A protein surface where a helix lies beside a strand poses a mixed chemical problem. A binder must cover greasy side chains, accommodate acids and bases set close together, and replace the hydrogen bonds that exposed backbone would otherwise make with water. Here that surface belonged to a bacterial cytoplasmic protein, and the binder was a nanobody. All structures and binding effects below were computed, and however plausible, none was measured.

Target sequence: MKGPWTSSGVETFKVVVGTGVIKLFIPECRSLKEKRAVIRRVISRVRHGFNVSMAEVGENDAWKRCTLGFAIVGNDRGHIDATMNAVMKCVDSLRLADIIDAKMEMINLSVIGGDQYLQEGKFDES

Starting nanobody: EVQLVESGGGVVQPGGSLRLSCVASRITVSSRWMAWYRQTPGNQRDWLATIKIDGTTRYADSVKGRFTVSRDNAKNTVYLQMNSLRPEDTALYYCRDLNQGYWGQGTLVTVSS

Computed backbone of the complex, before any changes:
Amino acid sequence: MKGPWTSSGVETFKVVVGTGVIKLFIPECRSLKEKRAVIRRVISRVRHGFNVSMAEVGENDAWKRCTLGFAIVGNDRGHIDATMNAVMKCVDSLRLADIIDAKMEMINLSVIGGDQYLQEGKFDES
Amino acid sequence: EVQLVESGGGVVQPGGSLRLSCVASRITVSSRWMAWYRQTPGNQRDWLATIKIDGTTRYADSVKGRFTVSRDNAKNTVYLQMNSLRPEDTALYYCRDLNQGYWGQGTLVTVSS
């Protein structure tokens, strides 16, 4: 008998992962301590309004720049796209930093449960 | 595929003006955060200006008061009006869609007497 993730009972789950990177410039920042405070406040506010994973992922420009990464999971591309844009707007609305670069992507994992990793070279699953 | 095509670059004298254009395909500029950057050889790209979805704008201090970003939604085009140009404004200028991170190929501005 096959399980729901391997087989003939295949349930097609639509999993969408949205990911984004936001580069910030903090013009009034004068120390790493001040940078961390700004970043902590930004992440806290985003997590309060949205169900996202967010973290600092780059520190190349010491105290006046930071790069934030975030990820969102759901089952609807339109909703995920709207949420990623709302996160960007939320970050901007705090007036703590300027967004000086960004990139957002979506990844579909629409074949869960019946995926093709059970190849007898091909997924003859149901 | 998405393309951003910058144009309007050229050679101008100090104090002169230029208007750069960025024509987009397969994205709608009014639904995006659109930004301008410039780059000199051997250096990273510098952010200059952003026009947000709601039409509000932000500028780097180095260009504030001299440069203006705008858009024409009917032509799916973003503009950078550059006034009071200085020799240090000489660079390759790029537009970018911040929502998906697409770049144009750039247009060269040279400010020299």

Numbering runs sequentially along each chain, not by an antibody scheme. Target residues are always labelled as such; all others are the binder's.

At the start, W33 in CDR1 lay against target M88, D92 and I99, while framework Y37 and W47 met the target strand around I100. CDR2 supplied salt bridges, and CDR3 ran alongside target residues 101 to 104. Each variant was built from the best design so far, called the reference, and compared with it.

## Variant 1: position 101

The first replacement was G to L at position 101 in CDR3, where glycine had grazed target A102 and K103. Versus the reference, this variant was predicted to be a much weaker binder. Leucine packed against target M104 and E105, but the binder shifted and N99 lost its backbone hydrogen bond to target M104. The added bulk probably pushed the loop off the strand.

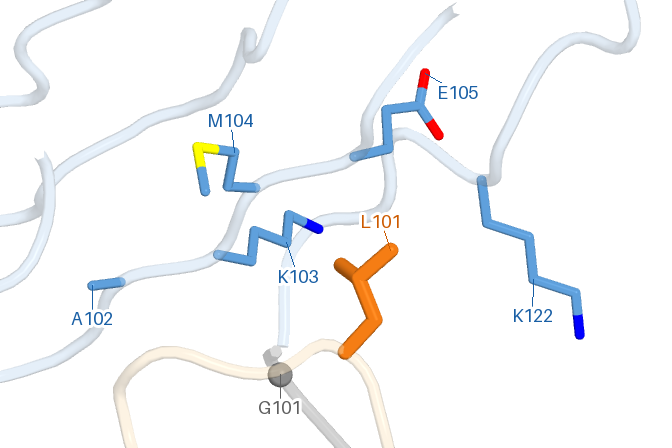
G to L at position 101 near target A102, K103, M104 and E105, with the old side chain gray, the new one orange and target residues blue. Dashes in these pictures mark polar contacts in a single prediction; the discussion ignores those that don't recur across predictions.

## Variant 2: position 100

Q to N at position 100 shortened a CDR3 side chain that lay lightly against target K103 and M104. Judged against the reference, it conferred diminished predicted binding. Asparagine only brushed target D81 and M104, and the backbone bond between N99 and target M104 disappeared again. Even this conservative replacement seemed to disturb its neighbor.

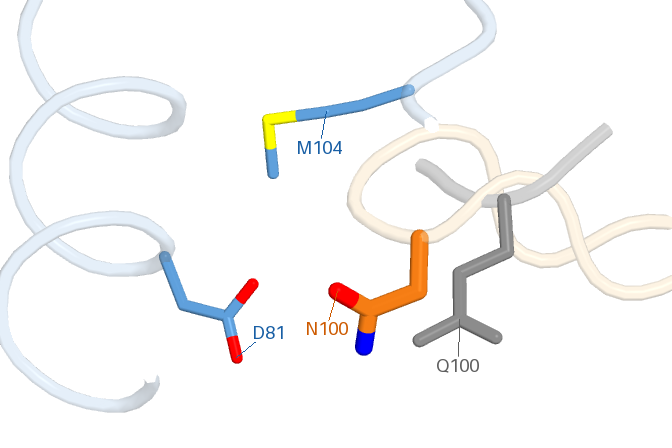
Q to N at position 100, with target D81 and M104.

## Variant 3: positions 96, 99 and 101

This variant combined R to W at position 96, N to Y at 99 and G to V at 101. R96 had formed a salt bridge with target D101, N99 had hydrogen-bonded to target N85 and M104, and G101 had made little contact. With these replacements, predicted affinity fell sharply. No reliable binding arrangement emerged. Lost polar partners and a crowded CDR3 were both plausible causes.

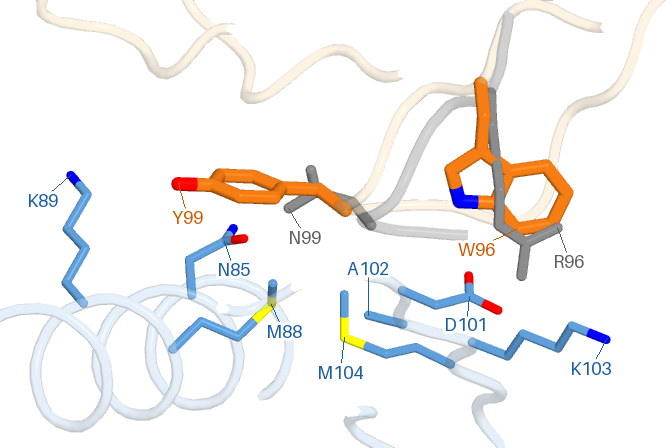
N to Y at position 99 and R to W at 96, near target N85, D101, A102 and M104.

## Variant 4: position 101

G to W at position 101 put the largest side chain where glycine had skimmed target A102 and K103. Afterward, computed affinity was much lower. Tryptophan packed on target K103 and hydrogen-bonded to the backbone of target M104, while N99 lost its own backbone bond there. The new contacts apparently could not pay for disrupting the strand pairing.

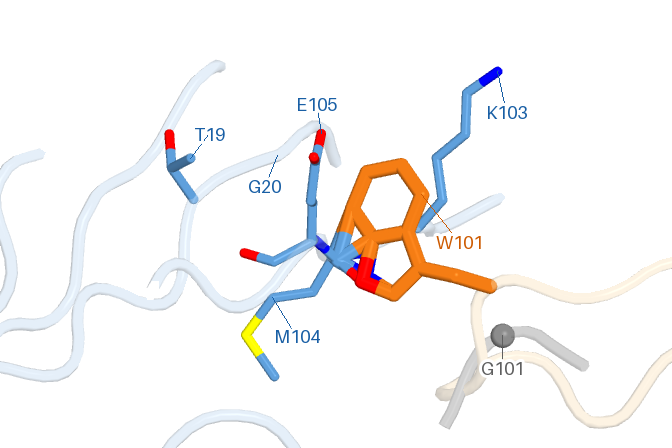
G to W at position 101 near target K103, M104 and E105, with the old binder overlaid on the new pose.

## Variant 5: positions 52, 58 and 96

The replacements were K to R at position 52 and R to G at 58, both in CDR2, and R to H at 96. The old residues had formed salt bridges with target D92, D98 and D101, respectively. In this variant, the binder's modelled hold was far weaker. Its placement became uncertain. Altering so much charge pairing at once was a likely cause, though no single replacement could be blamed.

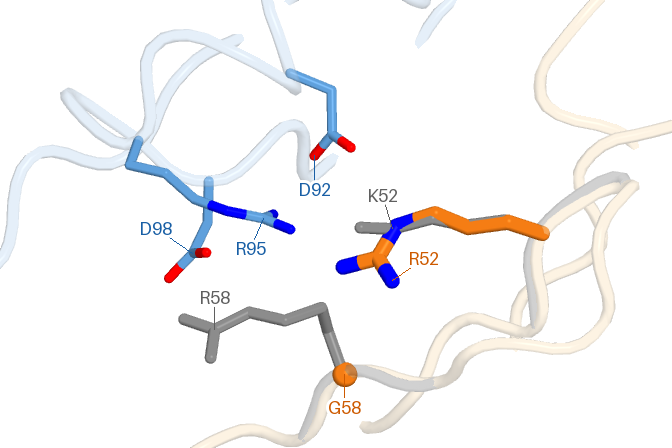
K to R at position 52 and R to G at 58 near target D92, R95 and D98, with the variant overlaid on the earlier pose.

## Variant 6: positions 52, 58 and 100

K to L at position 52 and R to F at 58 accompanied Q to G at 100. K52 and R58 had paired with target D92 and D98, while Q100 had brushed target K103 and M104. The combination was predicted to be strongly affinity-reducing. No dependable complex was found, perhaps because greasy side chains suited the charged patch poorly or glycine loosened CDR3.

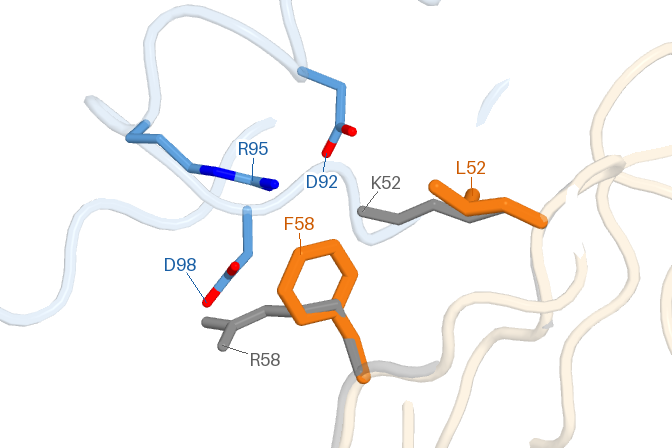
R to F at position 58 and K to L at 52 near target D92, R95 and D98, with the variant overlaid on the earlier pose.

## Variant 7: position 101

Next came G to Y at position 101, again replacing the glycine beside target A102 and K103. Versus the reference, this was probably the weaker binder, according to the prediction. Tyrosine packed on target K103, but the binder moved, W33 left target M88, and N99 lost its backbone bond to target M104. Like leucine and tryptophan, it suggested that the loop had little room here.

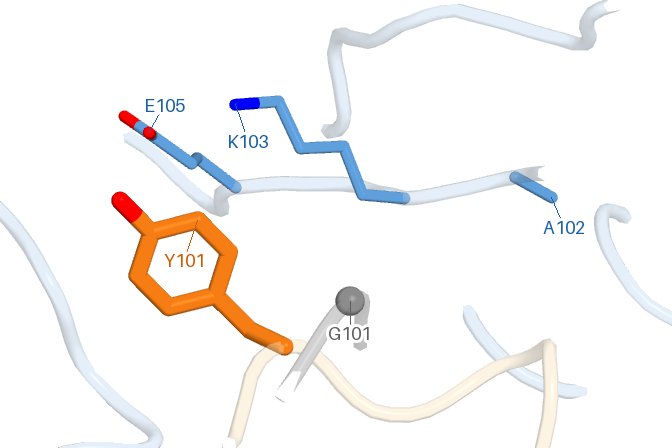
G to Y at position 101, with target A102, K103 and E105.

## Variant 8: position 52

K to G at position 52 removed a lysine that had packed against target D92 and formed a salt bridge with it, close to the positive target R95. Judged against the reference, it conferred greatly improved predicted binding. Glycine made no lasting contact, but its neighbors rearranged. R58 switched its salt bridge from target D98 to D92, W33 traded target I99 for K89, and I53 settled on target N85.

Lysine had probably been an awkward fit, in charge or shape, despite its salt bridge. This variant became the reference.

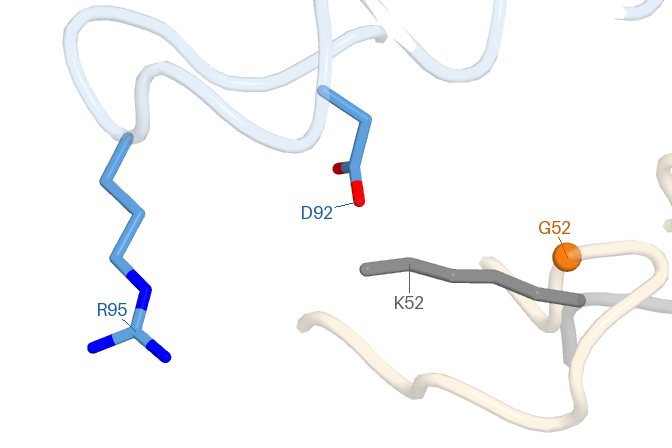
K to G at position 52, with target D92 and R95.

## Variant 9: positions 50, 96 and 101

This variant carried T to V at position 50, R to Y at 96 and G to L at 101. T50 had grazed target I99, R96 had paired with target D101, and G101 had skimmed target K103. With these replacements, predicted affinity dropped steeply. The binder could not be placed with confidence. Leucine at 101 had already been costly alone, and losing the salt bridge may have added to the damage.

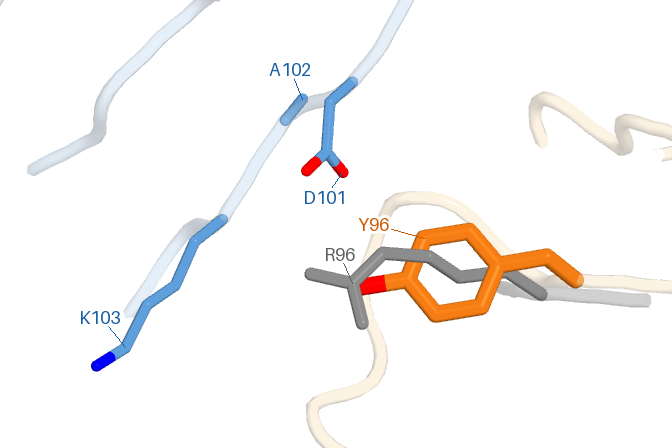
R to Y at position 96, with target D101, A102 and K103.

## Variant 10: positions 56, 58 and 100

T to D at position 56 joined R to G at 58 and Q to Y at 100. T56 had lightly touched target D92, R58 had formed a salt bridge with that acid, and Q100 had brushed target K103 and M104. After these replacements, predicted affinity was about the same. The salt bridge vanished and D56 faced the like charge of target D92, but Y100 hydrogen-bonded to target D81 and packed on target M104 and M106. Gains and losses may have cancelled, and the reference stayed.

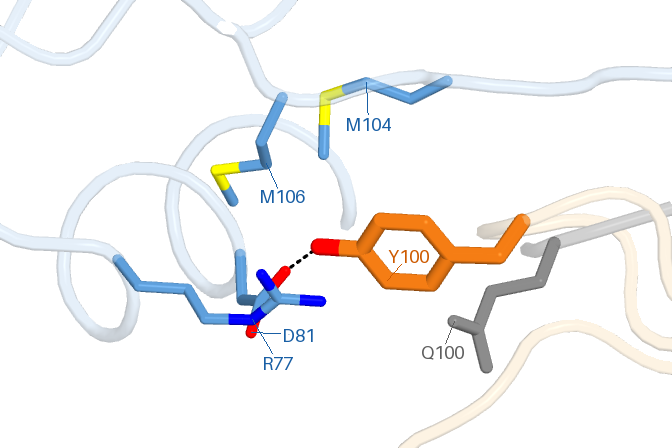
Q to Y at position 100, with target R77, D81, M104 and M106.

## Variant 11: positions 53, 98 and 99

The replacements were I to M at position 53, L to Y at 98 and N to D at 99. I53 and N99 had contacted target N85, while L98 and N99 had made backbone bonds to target K103 and M104. The modelled hold on the target became much weaker. M53 still packed on target N85, and Y98 made new strand contacts but lost the bond to target K103. D99 kept its backbone bond, yet lost target N85 and sat near the acidic target D81. Repulsion and impaired strand pairing probably outweighed the gains.

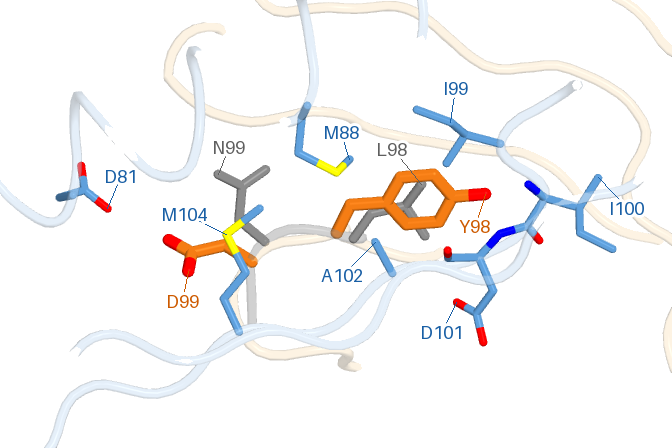
L to Y at position 98 and N to D at 99, near target D81, M88, D101, A102 and M104.

## Variant 12: positions 33, 98 and 101

W to M at position 33 came with L to Y at 98 and G to Y at 101. W33 had covered target M88, K89 and D92, L98 had bonded to the backbone of target K103, and G101 had grazed that lysine. The set was predicted to be affinity-reducing. M33 touched target D92 and I99 but left M88 and K89. Y98 packed from target M88 to A102 without the old backbone bond, and Y101 rested on target K103. Any of the replacements could have contributed.

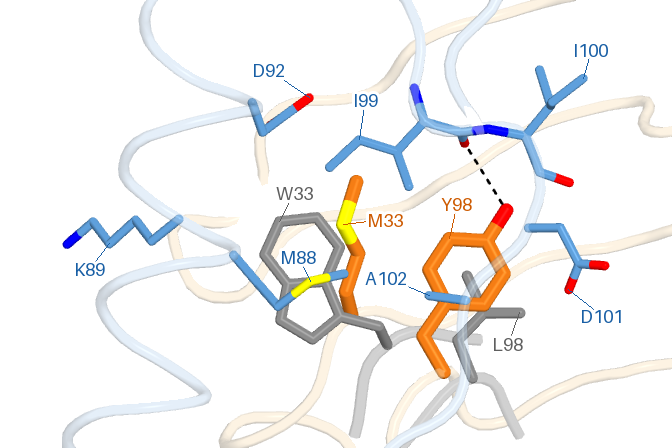
L to Y at position 98 and W to M at 33, near target M88, K89, D92, I99 and D101.

## Variant 13: position 56

T to I at position 56 replaced a CDR2 threonine that only just reached target D92. Versus the reference, the variant was predicted to be about as good a binder. Isoleucine made the same marginal contact, suggesting that the hydroxyl had contributed little. The replacement was not kept.

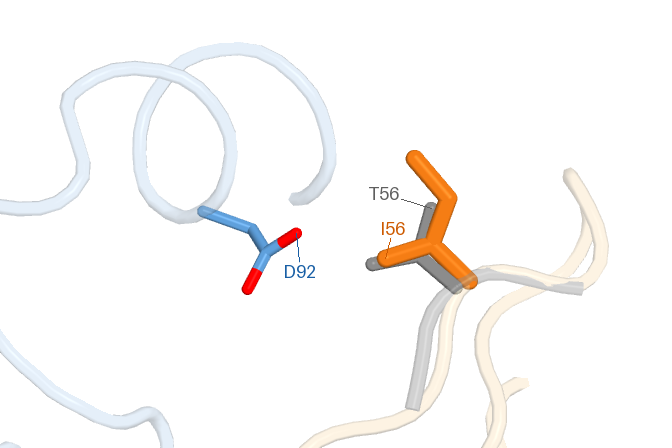
T to I at position 56, with target D92.

## Variant 14: positions 53, 58 and 98

This variant combined I to V at position 53, R to K at 58 and L to Q at 98. The old residues had, respectively, packed on target N85, paired with target D92 and bonded to the backbone of target K103. Judged against the reference, the set conferred greatly diminished predicted binding. V53 and K58 preserved those interactions, whereas Q98 packed on target A102 and lost the backbone bond. Position 98 was therefore the likeliest culprit, though it was not tested alone.

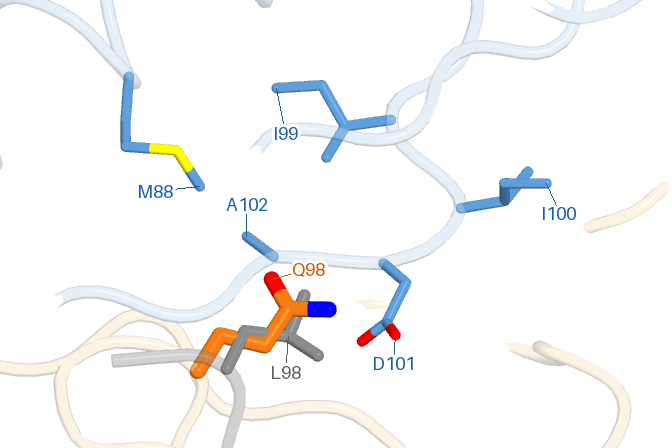
L to Q at position 98, with target M88, I99, I100, D101 and A102.

## Variant 15: position 32

R to H at position 32 altered a CDR1 residue with no persistent target contact. With this replacement, predicted affinity stayed about where it was. Histidine also remained clear of the target, which probably explained the indifference. The reference was retained.

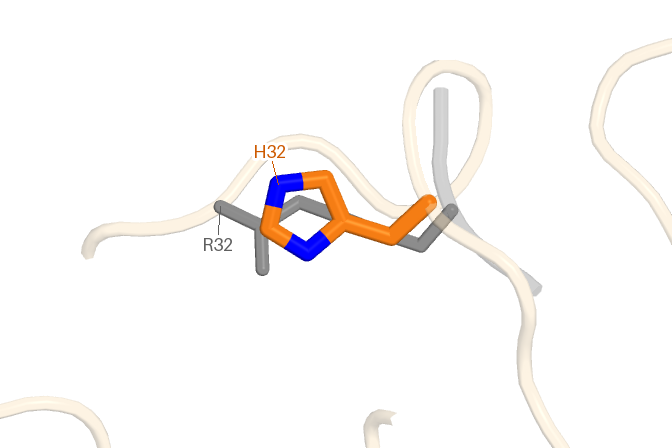
R to H at position 32, with no target residue close enough to draw.

## Variant 16: position 28

T to K at position 28 added a charge in CDR1, where threonine had not engaged the target. Afterward, computed affinity was essentially the same. Lysine found no partner either. Elsewhere, D54 packed on target K89 and R58 on target D92, without evident benefit, and the replacement was dropped.

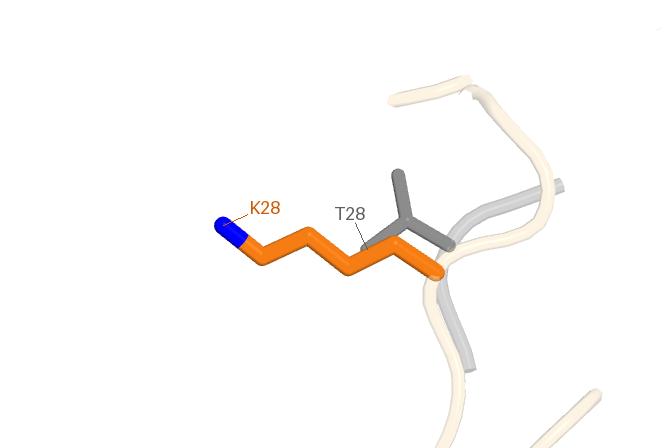
T to K at position 28, with no target residue within drawing range.

## Variant 17: positions 33, 56 and 99

The replacements were W to E at position 33, T to N at 56 and N to E at 99. W33 had lain on the target helix, T56 had brushed target D92, and N99 had bonded to target N85 and M104. In this variant, the predicted hold was far weaker. The binder docked differently, with E33 paired to target R65, E99 grazing target F25 and K64, and N56 free. Acids probably could not stand in for the aromatic face and neutral amide.

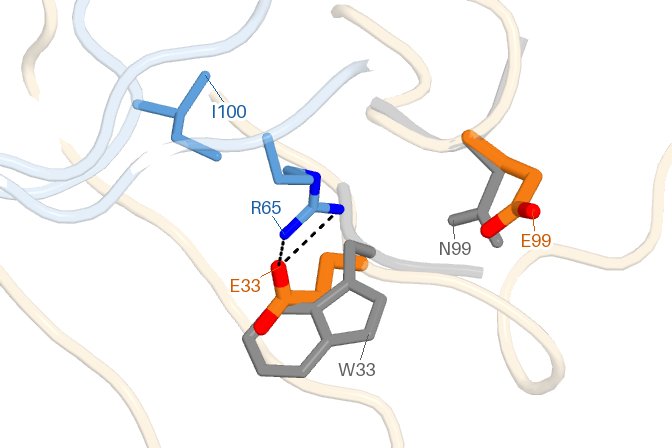
W to E at position 33 and N to E at 99, with target R65 and I100 and the old binder overlaid on the new pose.

## Variant 18: position 58

R to Y at position 58 replaced the arginine that paired with target D92 near target R95. This was predicted to be strongly affinity-reducing. Tyrosine hydrogen-bonded to target D92 and packed on target D98 and I99, but W33 lost target K89, W47 lost target D98, and D54 approached the like charge of target D92. Since variant 10 had tolerated glycine here amid other changes, the ring's disturbance of its neighbors may have mattered alongside the lost salt bridge.

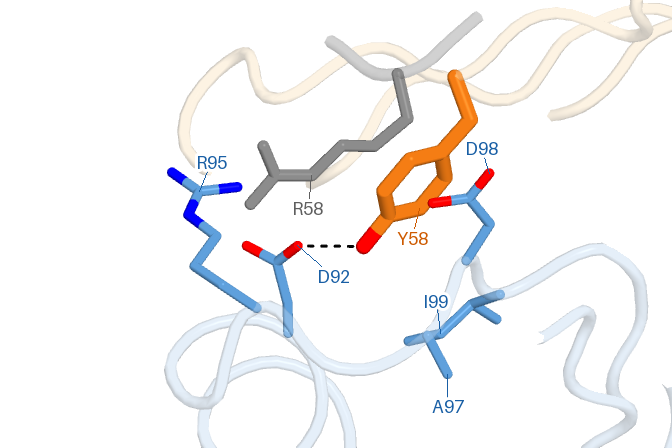
R to Y at position 58, with target D92, R95, D98 and I99.

## Variant 19: positions 32, 52 and 56

R to H at position 32 joined G to Q at 52 and T to I at 56. Neither R32 nor G52 had held a steady contact, and T56 had only brushed target D92. Versus the reference, this variant was predicted to be the stronger binder. Q52 hydrogen-bonded to target K89 and D92, W33 regained target I99, I56 grazed target K89, and H32 remained free.

The replacements at 32 and 56 had each been neutral alone, which pointed to glutamine, although it was never isolated. An uncharged amide can accept a hydrogen bond from lysine and donate one to aspartate, without bringing positive charge near target R95. All three replacements were carried forward.

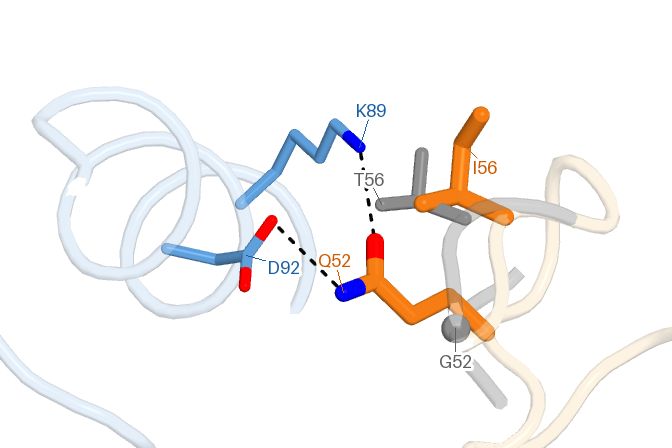
G to Q at position 52 and T to I at 56, with target K89 and D92.

## What the predictions favor

Variant 19 was the best design overall, with a confidently modelled interface and far better predicted binding than the start. Its net changes were R to H at position 32, K to Q at 52 and T to I at 56.

Final nanobody: EVQLVESGGGVVQPGGSLRLSCVASRITVSSHWMAWYRQTPGNQRDWLATIQIDGITRYADSVKGRFTVSRDNAKNTVYLQMNSLRPEDTALYYCRDLNQGYWGQGTLVTVSS

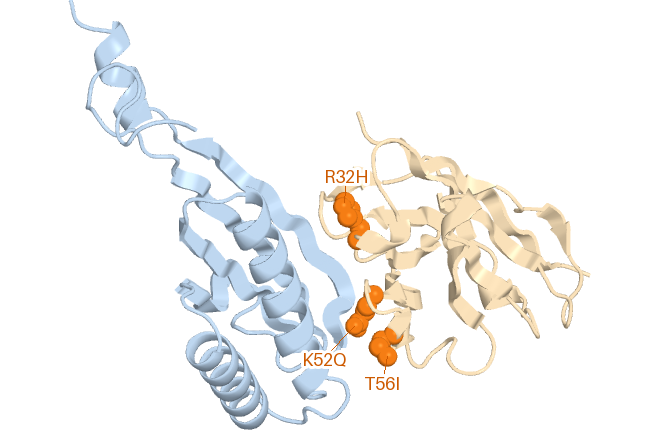
The final complex, with the target pale blue, the binder pale orange and side chains that differ from the start shown as orange spheres.

On the helix side, the predictions favored a broad aromatic, W33, over target M88, K89 and nearby I99, with hydrophobic I53 against target N85. Position 52 did best with a neutral amide, and glycine also outperformed lysine. In the final model, R58 paired with target D92 and D54 with target K89.

Along the strand, they favored R96 opposite target D101, L98 and N99 bonded to the backbone of target K103 and M104, and the N99 amide reaching target N85. Framework Y37 and W47 supported this face around target I100, though neither was varied. Positions 28, 32 and 56 tolerated the single replacements tried.

The predictions argued against bulk at position 101, shortening Q100 to asparagine, and tyrosine at 58. Replacing W33, R96, L98 or an amide at 99 also fared poorly, though only combinations were tested. Above all, they favored preserving the CDR3 backbone pairing, since new side-chain contacts did not make up for its loss.